# A nanobody against a bacterial cation transporter

A lone arginine stands on a helix of the target, a cation transporter from Gammaproteobacteria. It is the only positive side chain in a site otherwise made largely of aspartates and nonpolar residues.

Target sequence, possibly a single domain of the protein: MNEINLEQVRAAMFTDPGVKAVDDLRLVPAKEHGRAIAATITVAAPSVDLDLVHAVTARVLADQFGIDQVMLCFNDPGPVPPPPTAAPLKKL

Starting nanobody: QVQLAESGGGLVQPGGSLRLSCSASGGTFRLGLMGWYRQAPGKQRELVASILLRRDSRTNYADSVKGRFTISRDNVEKRVYLEMNNLKPEDTAVYYCNAVGPRPDYWGQGTQVTVSS

Here is the predicted structure of the unmutated complex.
């Protein structure tokens, strides 16, 4: 828990089966104190409940890594492969 | 409003076994994860085990309980179990059920587990 291994964090984010891909995973400044991460998630299907994915992912990362804040942008899987980018966080 | 009810706590000798149960009621169809946390006197609340309420039922365990505790769920109802084997005095704590949905986490009232000779 003293250090965060982003490779391990990425692996844990696939715990929710609604997560198909994780891109732009990085540490970011937390609002008050603690640890925060940001990432872009491609969901497995249009029917995936984004709020639930966010909540489950946040709980998993808090439990395993002590991460206090999780900031997610979501890509629709659509008919084309989602491009991984270094774009700013946004919500679809 | 989701309500969580724990049962199965008690007093047991070292090396013994207990089975905790937690049932969720009231608006539970969007719950995605349930689990057990524990808090011993003077310590912070810590994860014991969690299980996805998804088809694959992926589980997660604290290192201190791996191989001794097993979390499982009822596929039909929003109910989870914690089978606790080879209990040690260090497992003495209040055990809380937790449920995760799109809203903030829901917590049970807690059930005492005491492991003492």
């Amino acid at each position: 828990m003293n250090e965060i291994n982003l490779e391990q964090v990425r692996a844990a984010m696939f715990t929710d089966p609604g997560v198909k891909a994780v891109d732009d995973l990085r540490l970011v400044p937390a609002k008050e104190h603690g640890r925060a991460i940001a990432a872009t998630i491609t969901v497995a299907a249009p029917s995936v409940d984004l709020d639930l994915v966010h909540a489950v992912t946040a709980r998993v990362l808090a439990d395993q890594f002590g991460i206090d804040q999780v900031m997610l942008c979501f890509n629709d899987p659509g008919p084309v492969p989602p491009p991984p980018t270094a774009a700013p966080l946004k919500k679809l | 409003q989701v309500q969580l009810a724990e049962s199965g706590g008690g007093l047991v000798q070292p090396g013994g076994s207990l089975r905790l149960s937690c049932s969720a009621s009231g608006g539970t169809f969007r719950l995605g994860l349930m689990g057990w946390y524990r808090q011993a006197p003077g310590k912070q609340r810590e994860l014991v085990a969690s299980i996805l309420l998804r088809r694959d039922s992926r589980t997660n365990y604290a290192d201190s309980v791996k191989g001794r505790f097993t979390i499982s769920r009822d596929n039909v109802e929003k109910r989870v179990y914690l089978e606790m084997n080879n209990l040690k005095p260090e497992d003495t704590a209040v055990y809380y059920c937790n449920a995760v949905g799109p809203r903030p986490d829901y917590w049970g009232q807690g059930t005492q587990v005491t492991v003492s000779s």

All structures and outcomes here are computational predictions, untested by experiment. Numbering runs sequentially along each chain and follows no antibody scheme.

The arginine, target Arg59, initially forms a salt bridge with binder Asp105 and lies against binder Leu33 and Val100. Binder Arg30 and Arg54 pair with target Asp49 and Asp16, respectively. Each round makes replacements in the incumbent, the best design so far.

## Round 1: P104S

The predicted affinity of the P104S variant comes out ahead of the starting design's, making it the incumbent. Neither proline nor serine at this CDR3 position keeps steady contact with the target, so the contacts leave the gain unexplained.

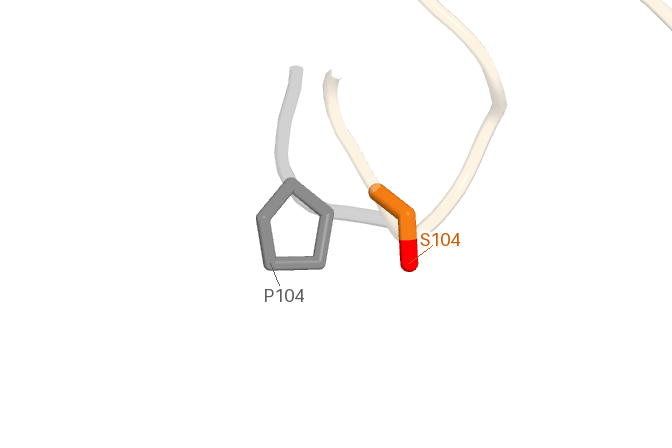
P104S, with no target residue near enough to draw; close-ups show old side chains in gray, new ones in orange and target residues in blue. The close-ups each come from a single predicted structure, whose polar contacts are dashed; the description keeps to bonds found in a majority of the models.

## Round 2: R55T

R55T produces tighter predicted binding and is carried forward. In CDR2, Arg55 has no lasting contact, whereas threonine grazes target Pro17. A short, uncharged side chain may sit more easily beside that ring, though so faint a contact is thin evidence.

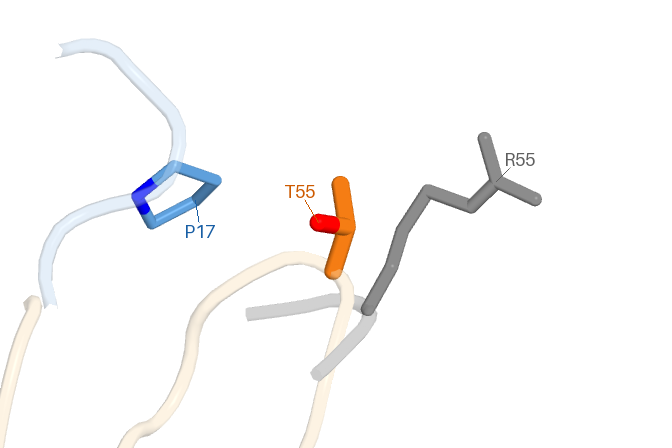
R55T beside target Pro17.

## Round 3: L31I

The L31I variant is predicted to bind about as well as the incumbent, which stays. Leu31 in CDR1 only brushes target Leu52, and isoleucine loses that touch, apparently at no cost.

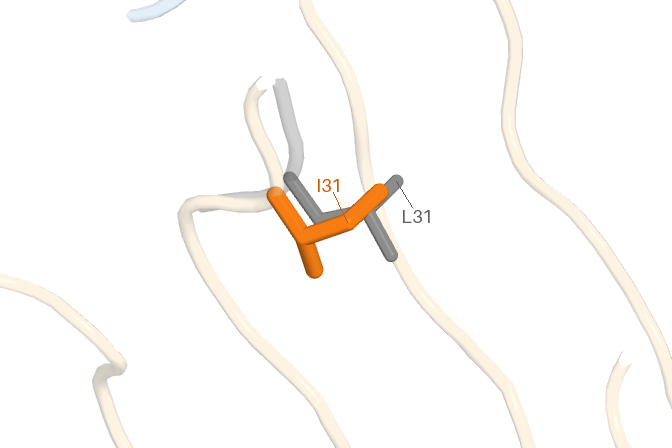
L31I, with no target residue within drawing range.

## Round 4: L33A

The computed affinity of L33A falls far behind, and the incumbent stands. Leu33 in CDR1 rests against target Arg59; with alanine, no reliable binding pose emerges. An arginine's hydrocarbon stem offers a nonpolar surface, which a methyl group is probably too short to cover.

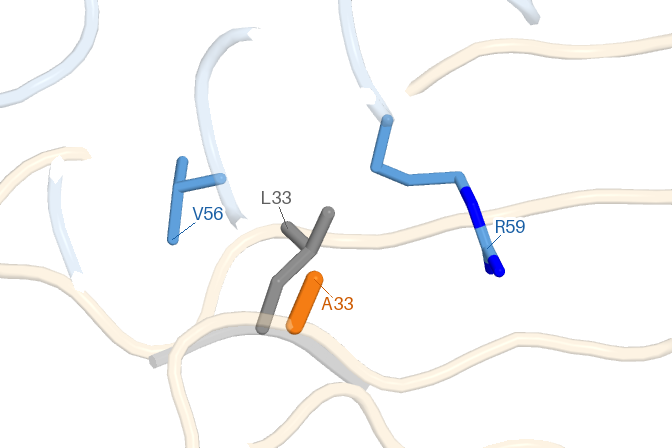
L33A with target Val56 and Arg59.

## Round 5: R30N

R30N leaves predicted binding essentially unaltered and is not adopted. Arg30 in CDR1 forms a salt bridge with target Asp49 and leans on target Leu52, while asparagine simply hydrogen-bonds to Asp49. A neutral donor appears to serve this carboxylate as well as a charged one.

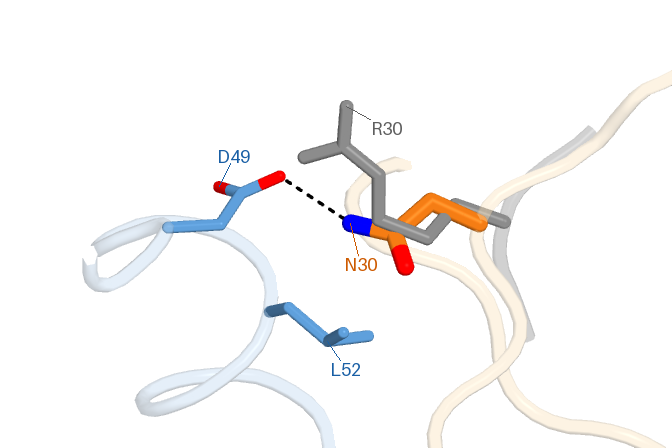
R30N with target Asp49 and Leu52.

## Round 6: L52E/R54Q

The L52E/R54Q variant is predicted to bind far worse and is discarded. In the incumbent's CDR2, Leu52 lies against target Thr15, and Arg54 pairs with target Asp16 while covering target Pro17 and Leu52. The variant has no dependable pose. Shifting charge toward negative near an aspartate may hurt, but the two replacements cannot be separated.

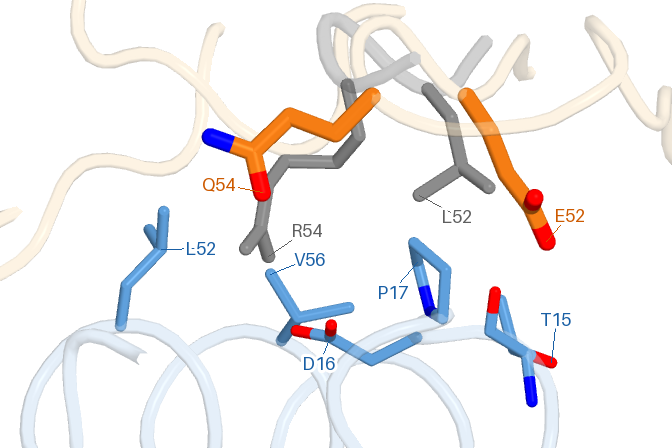
L52E/R54Q with target Thr15, Asp16, Pro17, Leu52 and Val56.

## Round 7: R54M

Against the incumbent, the modelled affinity of R54M comes out far behind, so arginine stays. Methionine still lies against target Asp16 and Pro17, but gives up the salt bridge and the contact with target Leu52. Which loss matters, if either, is unclear from this variant.

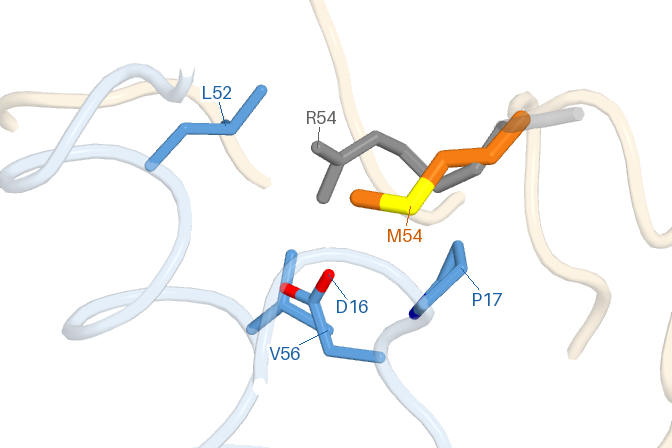
R54M with target Asp16, Pro17, Leu52 and Val56.

## Round 8: R54S/G101D

R54S/G101D produces much weaker predicted binding and is dropped. Serine keeps only a glancing contact with target Pro17. In CDR3, Gly101 skims target Leu52 and Ala55, but aspartate skims Ala55 alone.

Binder Asp56 now meets Pro17, while binder Arg58 leaves target Thr15, and binder Tyr37 and Asn98 lose hydrogen bonds to target Arg59. Either replacement could lie behind this rearrangement.

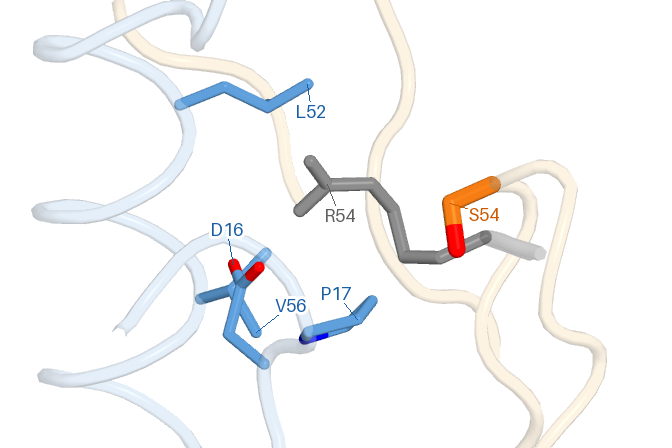
R54S with target Asp16, Pro17, Leu52 and Val56.

## Round 9: R30M/G32L

The R30M/G32L variant is expected to bind far worse, leaving the incumbent in place. No credible pose is found. Methionine cannot offer target Asp49 the polar partner that Arg30 does, and leucine adds bulk where Gly32 in CDR1 lightly touches target Leu52 and Val56. Either could be responsible.

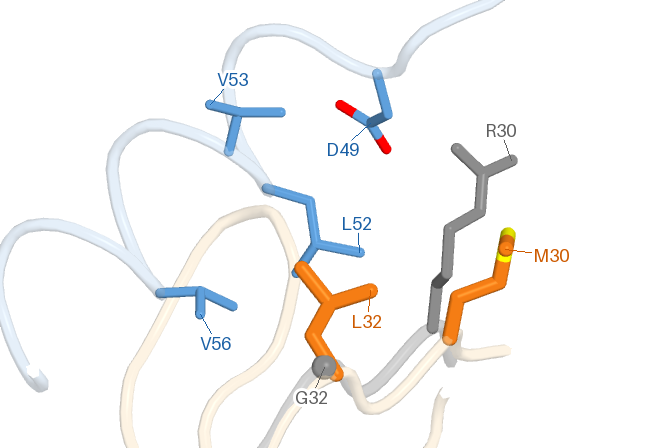
R30M/G32L laid onto the earlier design's pose, with target Asp49, Leu52, Val53 and Val56.

## Round 10: R30I/P102Y

The predicted affinity of R30I/P102Y trails far behind, and the pair is rejected. Isoleucine removes the polar partner of target Asp49, while tyrosine puts a large ring where Pro102 in CDR3 nestles against target Asp51 and Leu52. With no trustworthy pose, the cause remains open.

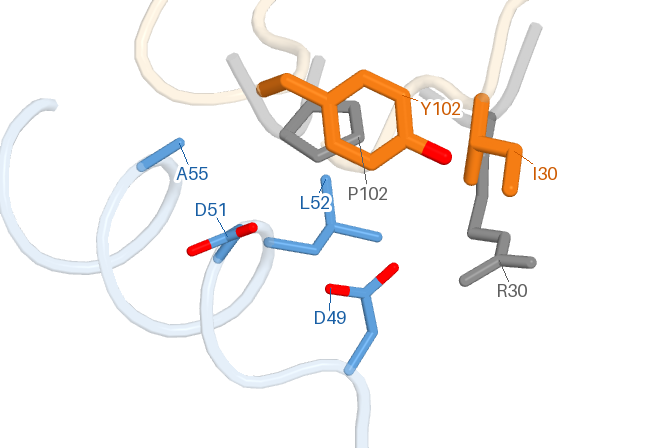
R30I/P102Y with target Asp49, Asp51, Leu52 and Ala55.

## Round 11: G32D

G32D yields far weaker modelled binding, so glycine remains. The light contacts with target Leu52 and Val56 give way to an uncertain pose. There may be little room for a side chain here, and those nonpolar neighbours offer nothing to a carboxylate.

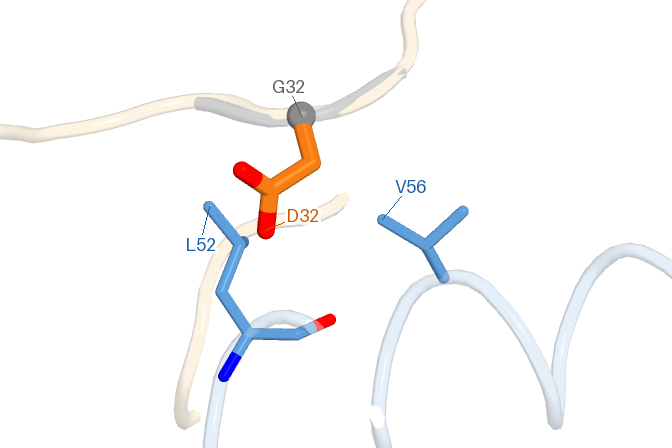
G32D laid onto the earlier design's pose, with target Leu52 and Val56.

## Round 12: G101P/D105E

The G101P/D105E variant is predicted to bind better and becomes the incumbent. Proline brushes target Leu52 and Ala55 as glycine does, and glutamate preserves the salt bridge to target Arg59. Binder Arg103 gains contact with target Asp51, while binder Tyr37 and Asn98 lose their hydrogen bonds to Arg59. A stiffer CDR3 or a longer acidic arm could help, but neither is tested alone.

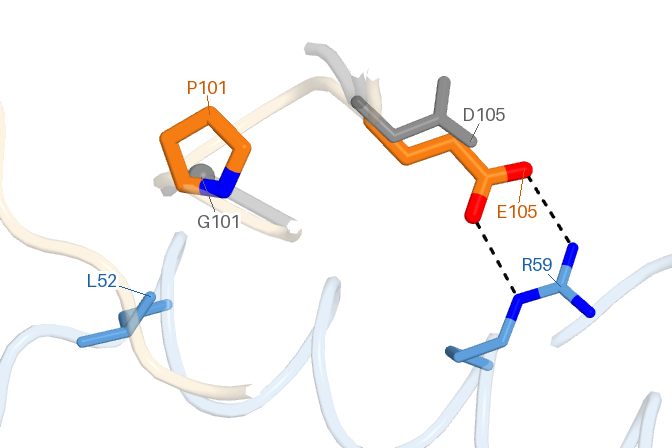
G101P/D105E with target Leu52 and Arg59.

## Round 13: G32P

The computed affinity of G32P comes out far behind, and the incumbent holds. Again the close approach to target Leu52 and Val56 is replaced by no convincing pose. Leucine, aspartate and proline all appear in poor variants, the last two alone, suggesting a need for glycine's smallness or backbone freedom.

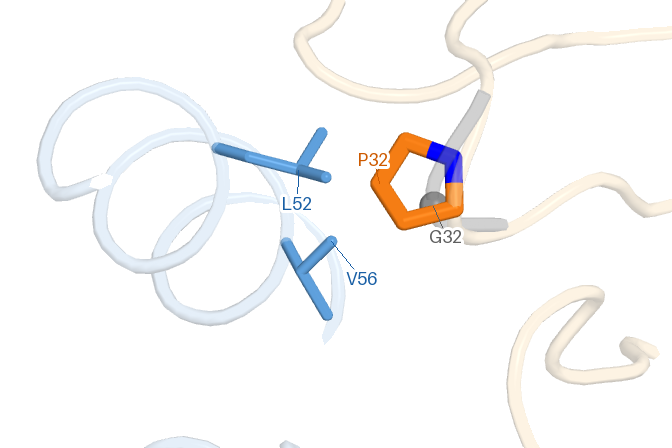
G32P laid onto the earlier design's pose, with target Leu52 and Val56.

## Round 14: R54L

R54L leaves predicted binding about unchanged, and Arg54 is retained. Leucine lies against target Asp16 and Pro17 without a salt bridge, so that bridge appears dispensable in this design. Methionine makes the same contacts yet fares far worse. Side-chain shape or the intervening CDR3 replacements might account for the difference; the contacts do not.

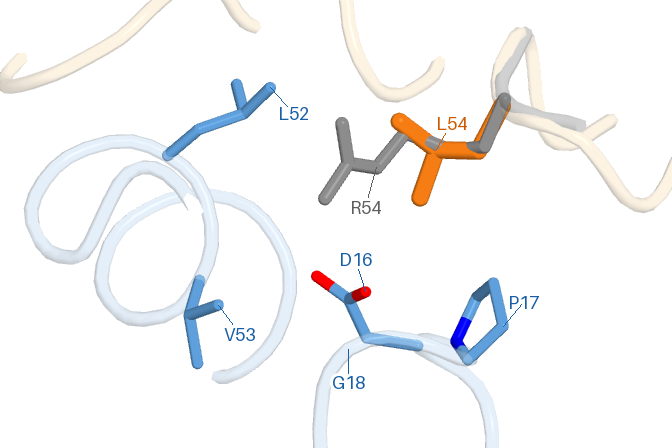
R54L with target Asp16, Pro17, Gly18, Leu52 and Val53.

## Round 15: V100L

The V100L variant is modelled as binding far worse and is set aside. Val100 in CDR3 fits against target Ala55, Val56 and Arg59, whereas leucine keeps only Arg59. Binder Tyr37 and Asn98 regain hydrogen bonds to that arginine, and Tyr37 also presses against it, without rescuing the design. The longer side chain probably spoils a close fit on the helix.

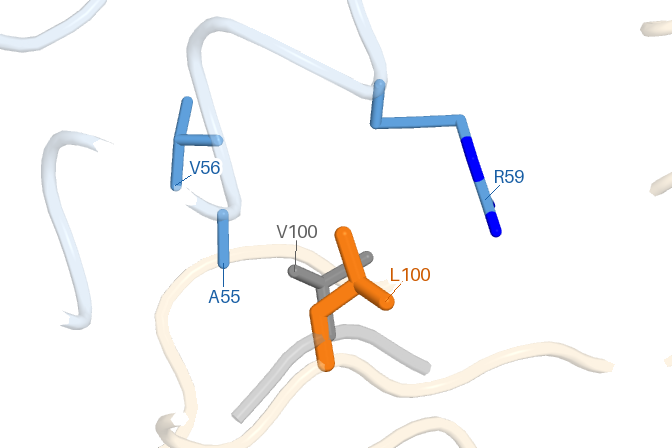
V100L with target Ala55, Val56 and Arg59.

## Round 16: F29K/R103Y

The predicted affinity of F29K/R103Y comes out ahead, and both replacements are kept. Position 29 in CDR1 has no steady contact before or after. In CDR3, tyrosine still lies against target Asp51, exchanging Arg103's salt bridge for a hydrogen bond, while binder Val100 loses touch with target Val56. The ring may suit this surface, but an indirect contribution from Lys29 cannot be excluded.

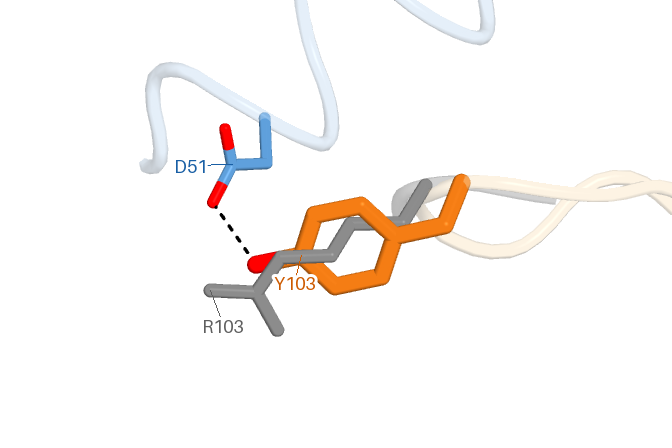
R103Y with target Asp51.

## Round 17: L33I

L33I produces tighter computed binding and joins the incumbent. Isoleucine keeps leucine's contact with target Arg59 and adds target Val56, which binder Val100 has just vacated. Together with the alanine result, this suggests that the position rewards nonpolar coverage of the helix.

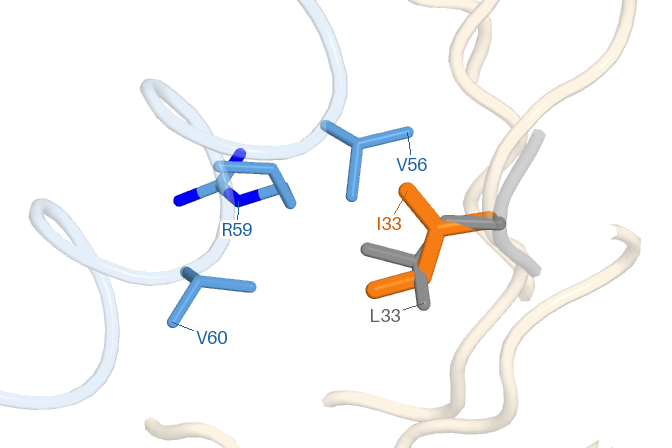
L33I with target Val56, Arg59 and Val60.

## Round 18: T55I

The T55I variant is predicted to bind about as well, so threonine stays. Isoleucine turns a faint touch on target Pro17 into fuller contact, but extra nonpolar surface here seems to bring no advantage.

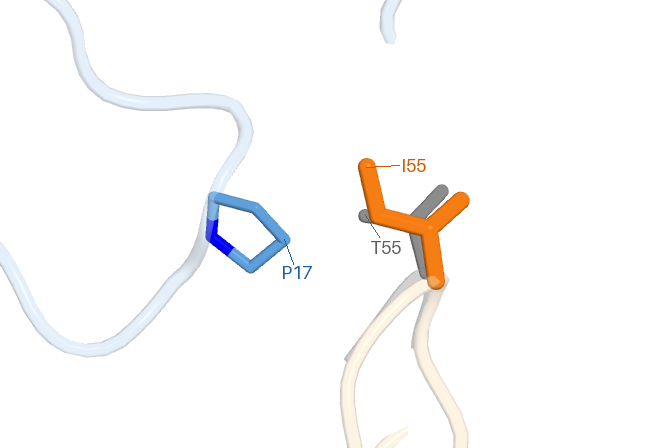
T55I beside target Pro17.

## Round 19: Y103F

The modelled affinity of Y103F comes out even, and tyrosine is retained. Phenylalanine lacks the hydrogen bond to target Asp51 but still rests against that residue, implying that the hydroxyl adds little.

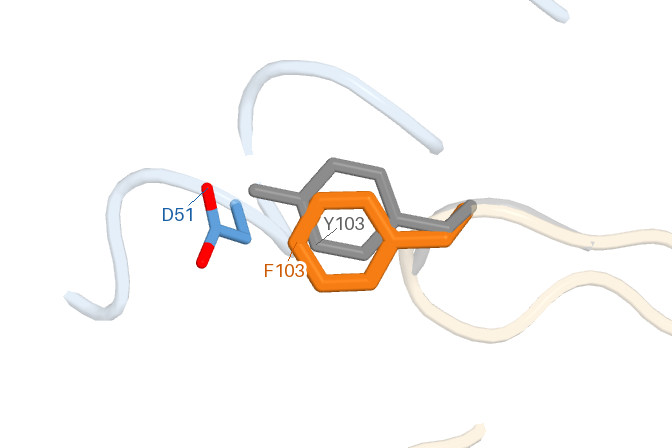
Y103F with target Asp51.

## The resulting design

The best design overall, from round 17, carries F29K/L33I/R55T/G101P/R103Y/P104S/D105E. It is predicted to bind far better than the starting nanobody, with a confidently modelled interface.

Final sequence: QVQLAESGGGLVQPGGSLRLSCSASGGTKRLGIMGWYRQAPGKQRELVASILLRTDSRTNYADSVKGRFTISRDNVEKRVYLEMNNLKPEDTAVYYCNAVPPYSEYWGQGTQVTVSS

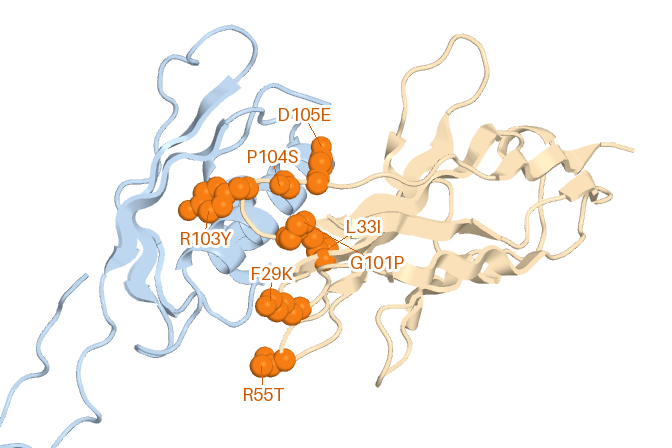
The final complex, with the target in pale blue, the binder in pale orange and side chains that differ from the start as orange spheres.

## What this target wants from a binder

The predictions favor a close nonpolar fit along the helix bearing target Ala55, Val56 and Arg59. Isoleucine is the best residue tried at binder position 33, valine suits position 100, and glycine is preferred at 32. Binder Glu105 supplies Arg59's countercharge, and Pro102 sits against target Asp51 and Leu52.

Around the aspartates, positive charge appears optional. Arginine or asparagine serves at binder position 30, and tyrosine or phenylalanine at 103. Position 54 takes arginine or, in the one background tried, leucine. Binder Tyr37 and Leu47 against target Asp63, binder Leu52 against target Thr15, and binder Arg58 at the backbone of target Phe14 complete the modelled interface, though none is varied alone.

The predictions disfavor adding a side chain at 32, shrinking 33 to alanine, lengthening 100 to leucine and placing methionine at 54. Nonpolar residues at 30 and glutamate at 52 are also suspect, but only on the evidence of paired replacements.